Designing a nanobody against a TrmB family transcriptional regulator from Nocardia

Target sequence: MAFAEPEAKVLGALSTLDPSQALTARQLCRAIRLPENSIHRVLLRFSRTGLAMSTLQGPARWRCTDCGRLAITRPVYSDYVRTRP

Starting nanobody, numbered sequentially along the chain: DVQLVESGGGLVQPGGSLRLSCAASGRSVSSHDMGWFRQAPGKAREFVVAINSDGIPVDAVSLEGRFTISRDNAKNTVYLQINSLRPEDTAVYYCASSEVSIRIPRMRPSDVDYWGQGTLVTVSS

Nothing here was measured: all structures and binding effects are computational predictions.

1. Q: The starting design is the first baseline. Its R106, in CDR3, has no assignable contacts, because the nanobody cannot be placed reliably on the target. With R106->E, would it be predicted to hold on more firmly? A: No, less firmly, and the baseline stays. The variant's placement is also uncertain, so contacts cannot explain why reversing this charge hurts.

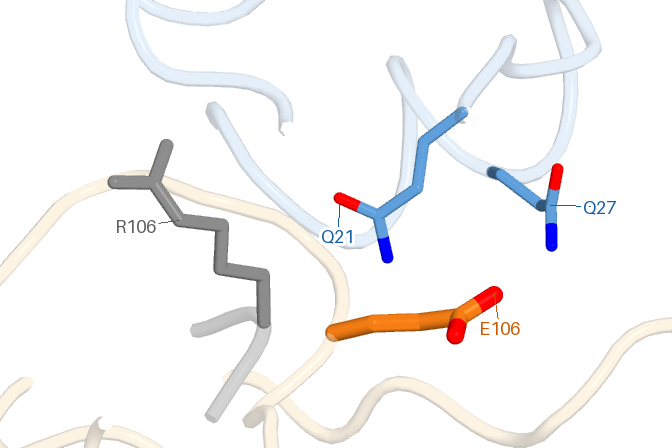
R106->E near target Q21 and Q27, with the old binder laid onto the new pose, the old side chain gray, the new one orange and target residues blue. Throughout, dashed lines are the polar contacts of just the one model drawn; the text counts only contacts that most of the models share.

2. Q: The contacts of I102, also in CDR3, are likewise unknown. Would I102->E disrupt predicted binding? A: No, it enhances it, and this variant becomes the baseline. The nanobody now has a well-defined pose, with E102 resting against T83 in the target's C-terminal loop. A flexible, polar side chain may suit this spot better than a branched hydrophobic one.

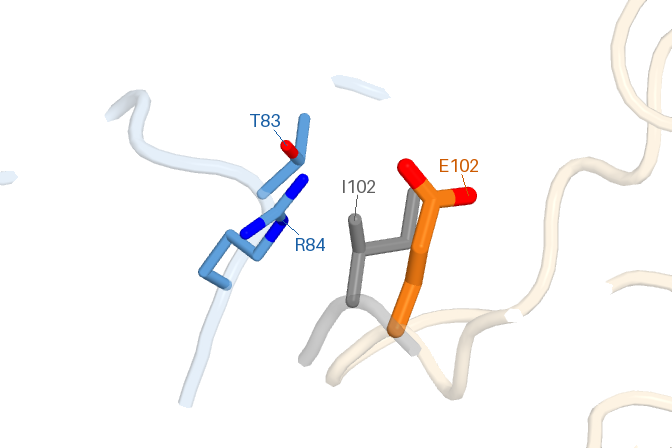
I102->E with target T83 and R84.

3. Q: In CDR3, the R103 side chain hydrogen-bonds to the backbone of target R82, while its own backbone pairs with target T83. Is R103->S a favorable change in the prediction? A: No, unfavorable, and the baseline keeps R103. The pose becomes uncertain. Serine is probably too short to replace arginine's bond to the target backbone.

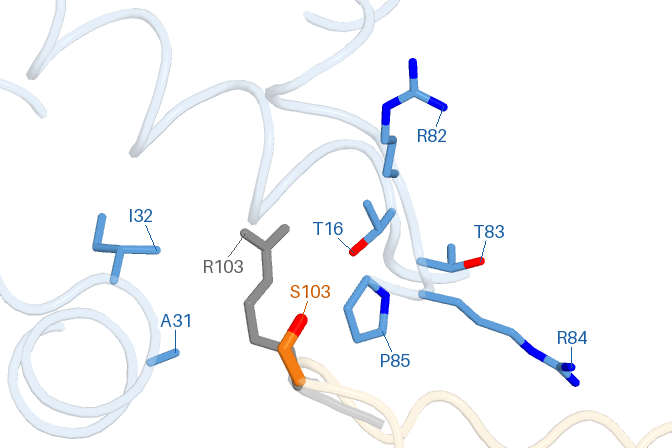
R103->S with target A31, R82, T83 and neighboring residues.

4. Q: D59, in CDR2, forms a backbone-to-backbone hydrogen bond with target A22, and lies against target R61 in a salt bridge. Is D59->N worth synthesizing for tighter predicted binding? A: No, it is expected to bind worse, so D59 stays. The nanobody can no longer be placed with confidence. Asparagine has nearly the shape of aspartate but no charge, which points to the salt bridge as the important loss.

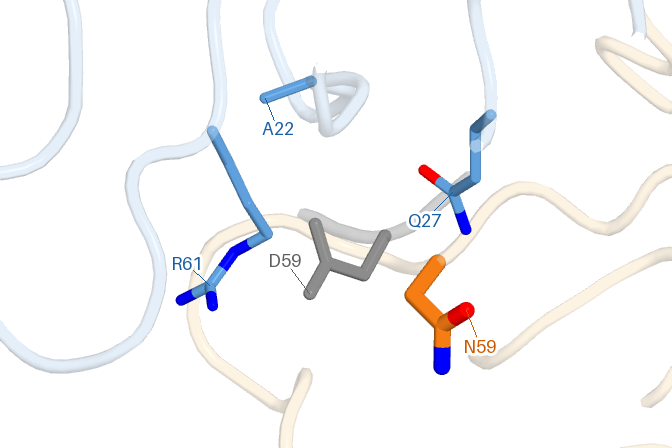
D59->N with target A22, Q27 and R61.

5. Q: P57, in CDR2, rests against Q27 on a target helix. What is the call on P57->M: keep, cut or indifferent? A: Keep; predicted binding improves greatly, and this is the new baseline. M57 retains the contact with Q27 and adds a hydrogen bond to it from its own backbone. Proline has no backbone NH to donate, so the gain plausibly comes from supplying one, perhaps helped by a less constrained loop.

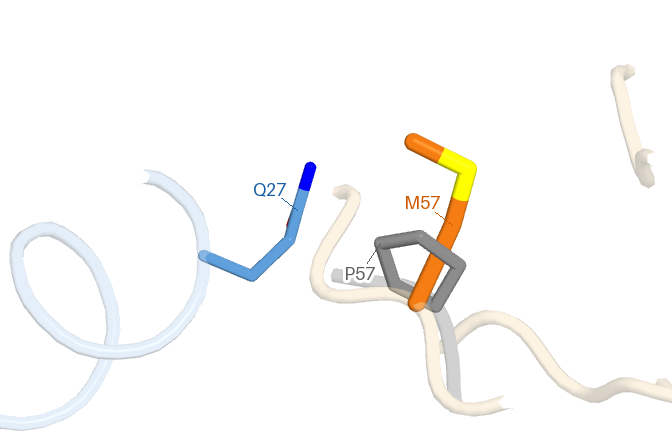
P57->M with target Q27.

6. Q: G55, in CDR2, hydrogen-bonds through its backbone to target R30. With G55->D, would the modelled grip be firmer? A: No, about as firm as before, and G55 stays. D55 keeps the backbone bond but forms no salt bridge with R30, and binder M57 loses its side-chain contact with target Q27. Placing an acid near an arginine does not guarantee that they pair.

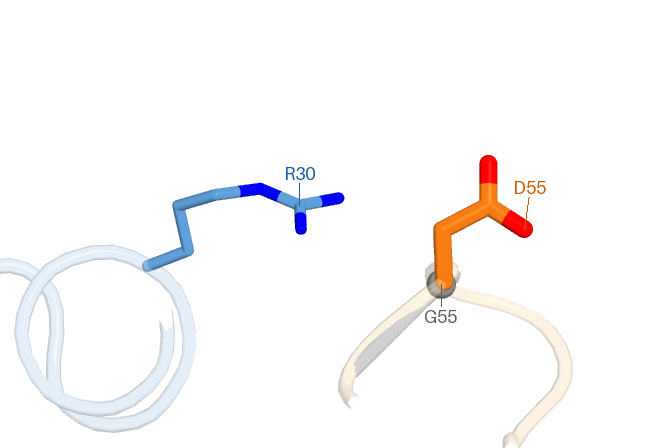
G55->D with target R30.

7. Q: V100, in CDR3, only grazes target R84. Would V100->I disrupt predicted binding? A: No, binding looks undisturbed, and the baseline keeps valine. The slightly larger I100 makes fuller contact with R84, but a little more surface against a flexible loop arginine seems to be worth little.

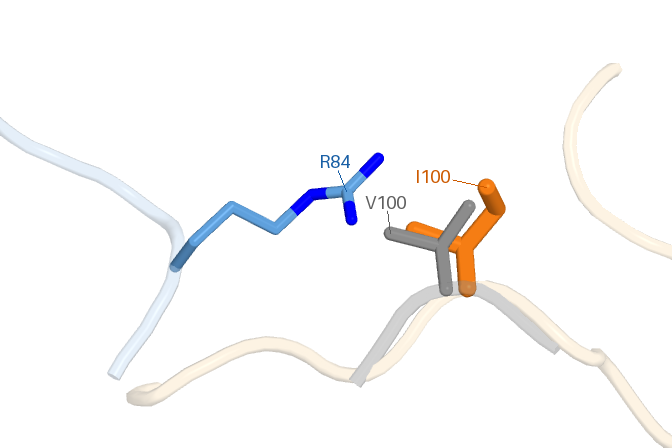
V100->I with target R84.

8. Q: S28, in CDR1, has no consistent contact with the target. Could you say whether S28->T is favorable? A: It is predicted to be neutral and is not carried forward. T28 makes no lasting contact either, so the extra methyl group presumably has nothing to act on.

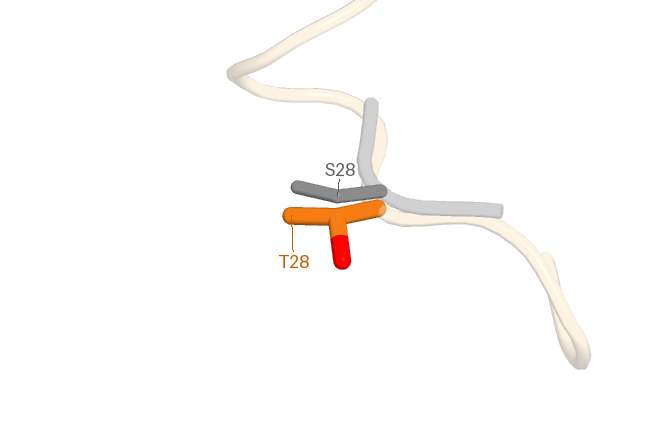
S28->T, with no target residue close enough to draw.

9. Q: I104, in CDR3, sits against a hydrophobic patch made of target A13, L17, L23 and A31. Is I104->F worth synthesizing for tighter predicted binding? A: No, it is expected to bind far worse, and I104 stays. F104 touches the same residues plus target L28, and binder V58 gains contact with target L23. However, binder R103 loses its backbone pairing with target T83, and binder R106 loses both its contact with target L17 and its backbone bond to target Q21. The ring probably needs more room than the patch offers and displaces the surrounding CDR3.

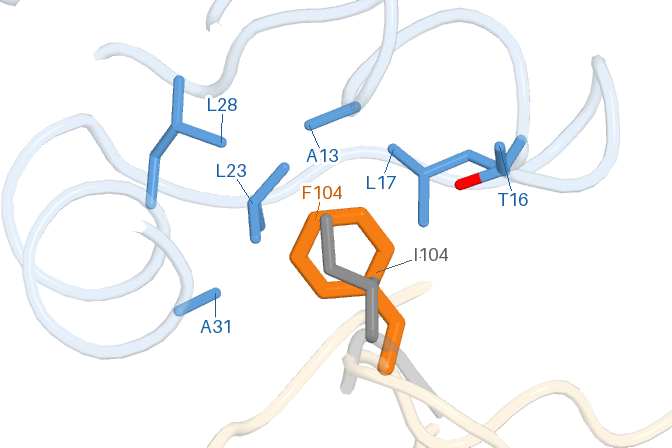
I104->F with target A13, T16, L17, L23, L28 and A31.

10. Q: I56, in CDR2, lies against R30 and A31 on a target helix. Keep, cut or indifferent on I56->Y? A: Cut; predicted binding worsens sharply, and the baseline stands. No dependable pose remains to inspect. A reasonable inference is that tyrosine's long, rigid ring cannot fit where isoleucine lies close to the helix.

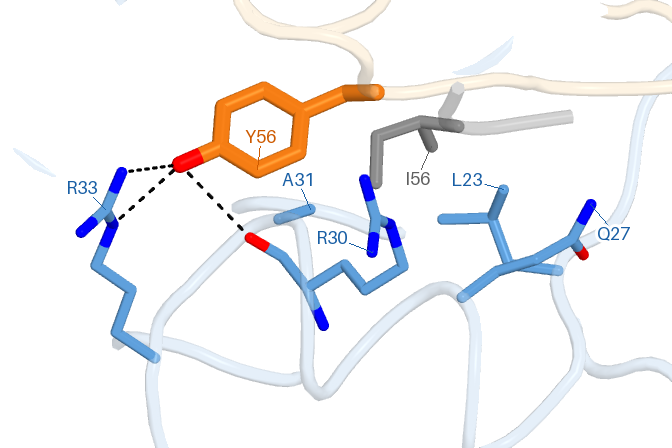
I56->Y with target L23, Q27, R30, A31 and R33.

11. Q: S101, in CDR3, lightly brushes target T83, R84 and P85. With S101->R, would the nanobody be predicted to hold on more firmly? A: No, much less firmly, so serine stays. R101 only skims R84 and P85, while binder R106 loses its contacts with target L17 and T83. A bulky positive side chain beside the target's arginine-rich tail may unsettle CDR3, though the contacts do not separate size from charge.

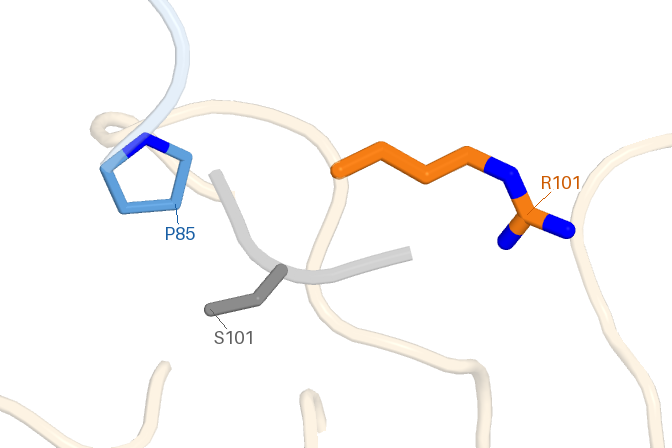
S101->R with target P85.

12. Q: In the current baseline, binder R103 hydrogen-bonds to the backbones of target Y80 and R82 and pairs backbone to backbone with T83, despite lying near R82's like charge. Would R103->K disrupt predicted binding? A: Yes, it is disrupted, and arginine stays. K103 loses these bonds and has only glancing contact with target A31, R82, T83 and P85. Positive charge alone appears insufficient; arginine's flat guanidinium group can donate hydrogen bonds to several backbone carbonyls at once.

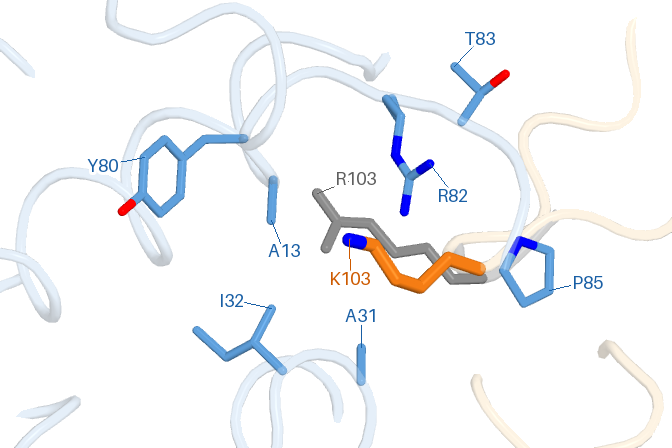
R103->K with target Y80, R82, T83 and neighboring residues.

13. Q: Binder E102 rests against target T83. Is E102->R a favorable change in the prediction? A: Yes, favorable, and it becomes the baseline. R102 itself makes only slight contact with T83, but other contacts shift. Binder V58 moves from target Q21 to L23, R106 gains target D18, M107 takes over from R106 in making a backbone bond to target Q21, and I104 loses target A31. The benefit may therefore be indirect. Since glutamate and arginine each improve on their predecessor, the position seems to suit long polar side chains of either charge.

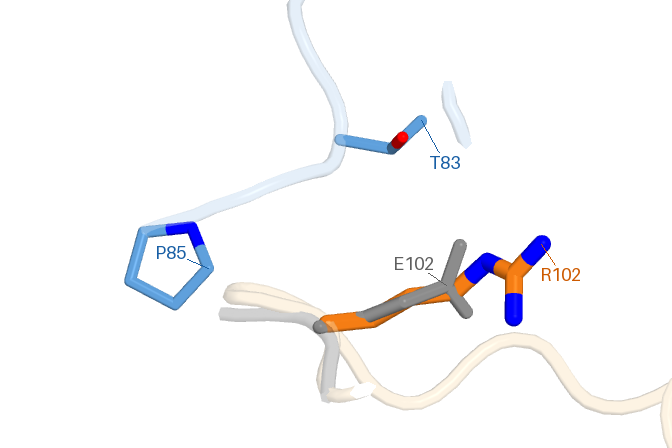
E102->R with target T83 and P85.

14. Q: Binder R103 still bonds to the backbones of target Y80, R82 and T83. Is R103->Q worth synthesizing for tighter predicted binding? A: No, it is expected to bind worse, and the baseline is unchanged. Q103 hydrogen-bonds to the backbone of target A31 instead, giving up the target's tail. Serine, lysine and glutamine all fall short, which suggests that arginine's reach and bonding geometry are both needed.

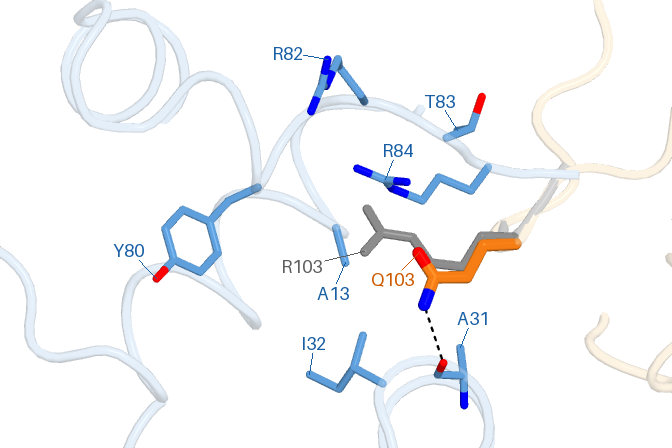
R103->Q with target A31, Y80, R82, T83 and neighboring residues.

15. Q: Binder G55 still makes its backbone bond to target R30. With R102 now in the baseline, is G55->D a keep, a cut or indifferent? A: Cut; predicted binding worsens, and G55 stays. D55 retains the bond to R30. Binder V61 gains a backbone bond to target R61, R102 settles against target T83, and R103 no longer sits close to target R82's charge. These changes do not explain the decline, but they accompany a useful lesson: a replacement that is neutral on one baseline can be costly on another.

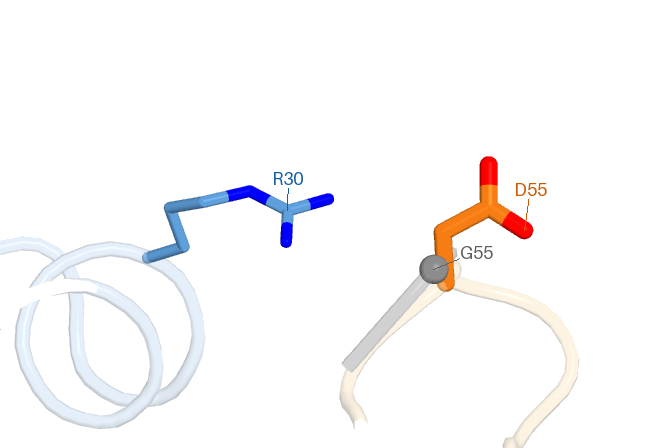
G55->D with target R30.

16. Q: Binder S28 remains without a stable target contact. On this baseline, would S28->T give a firmer modelled hold? A: No, about as firm as before, and serine stays. T28 again fails to engage the target, consistent with this CDR1 position lying outside the interface.

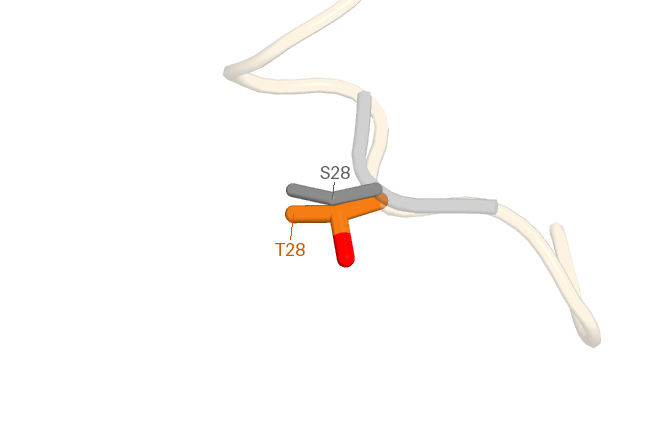
S28->T, with no target residue near enough to show.

17. Q: V58, in CDR2, lies against target L17 and L23. Would V58->T disrupt predicted binding? A: No, binding looks undisturbed, and the baseline keeps valine. T58 touches the same leucines. Threonine has much the same branched shape, which probably preserves the fit despite its hydroxyl group.

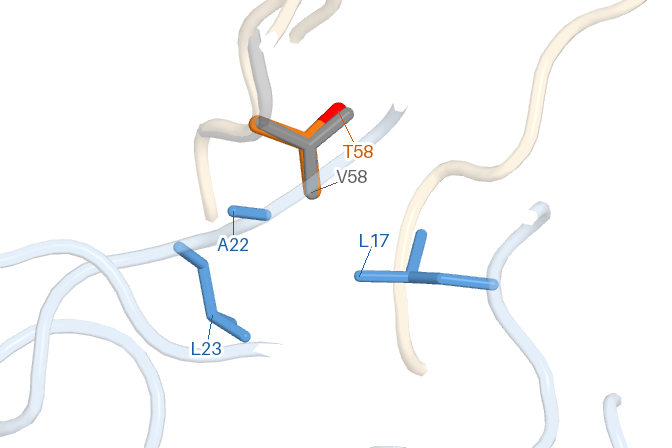
V58->T with target L17, A22 and L23.

The best design carries P57->M + I102->R, the latter reached by way of glutamate. It has a confidently modelled interface and is predicted to bind far better than the starting nanobody.

Final sequence: DVQLVESGGGLVQPGGSLRLSCAASGRSVSSHDMGWFRQAPGKAREFVVAINSDGIMVDAVSLEGRFTISRDNAKNTVYLQINSLRPEDTAVYYCASSEVSRRIPRMRPSDVDYWGQGTLVTVSS

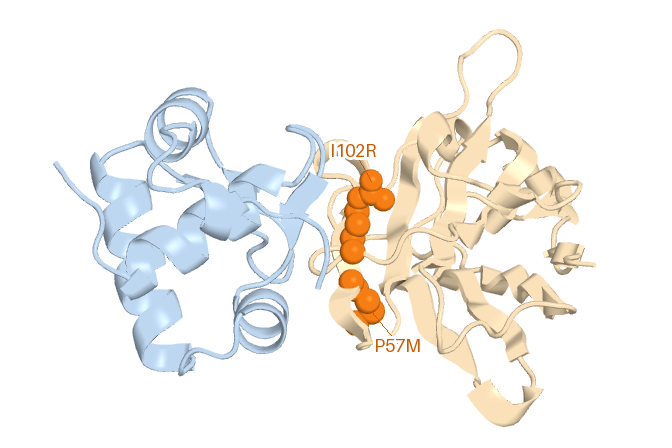
The whole final complex, with the target pale blue, the binder pale orange and side chains that differ from the start as orange spheres.

What does this target want from a binder? The predictions favor an interface carried by CDR2 and CDR3, supported by framework F47 and V61 around target S20 and Q21.

In CDR2, they favor backbone hydrogen bonds from positions 54 and 55 to target R30, with glycine the safer choice at 55, and a compact hydrophobic isoleucine at 56 against target R30 and A31. Methionine at 57, rather than proline, allows a backbone bond to target Q27. Position 58 accepts small, branched valine or threonine against target L17 and L23, and position 59 needs a negative charge for target R61.

In CDR3, they favor a small residue at 101, a long polar one at 102 (arginine is the best tried), arginine at 103 to bond with the backbone of the target's tail, and isoleucine at 104 against target A13, L17 and L23. R106 and R108 both meet target D18, R108 through a salt bridge, while M107 bonds through its backbone to target Q21.

The predictions argue against aromatic rings at binder positions 56 and 104, arginine at 101, glutamate at 106, neutralizing D59 and replacing R103. Conservative replacements at 28 and 100 are expected to make little difference.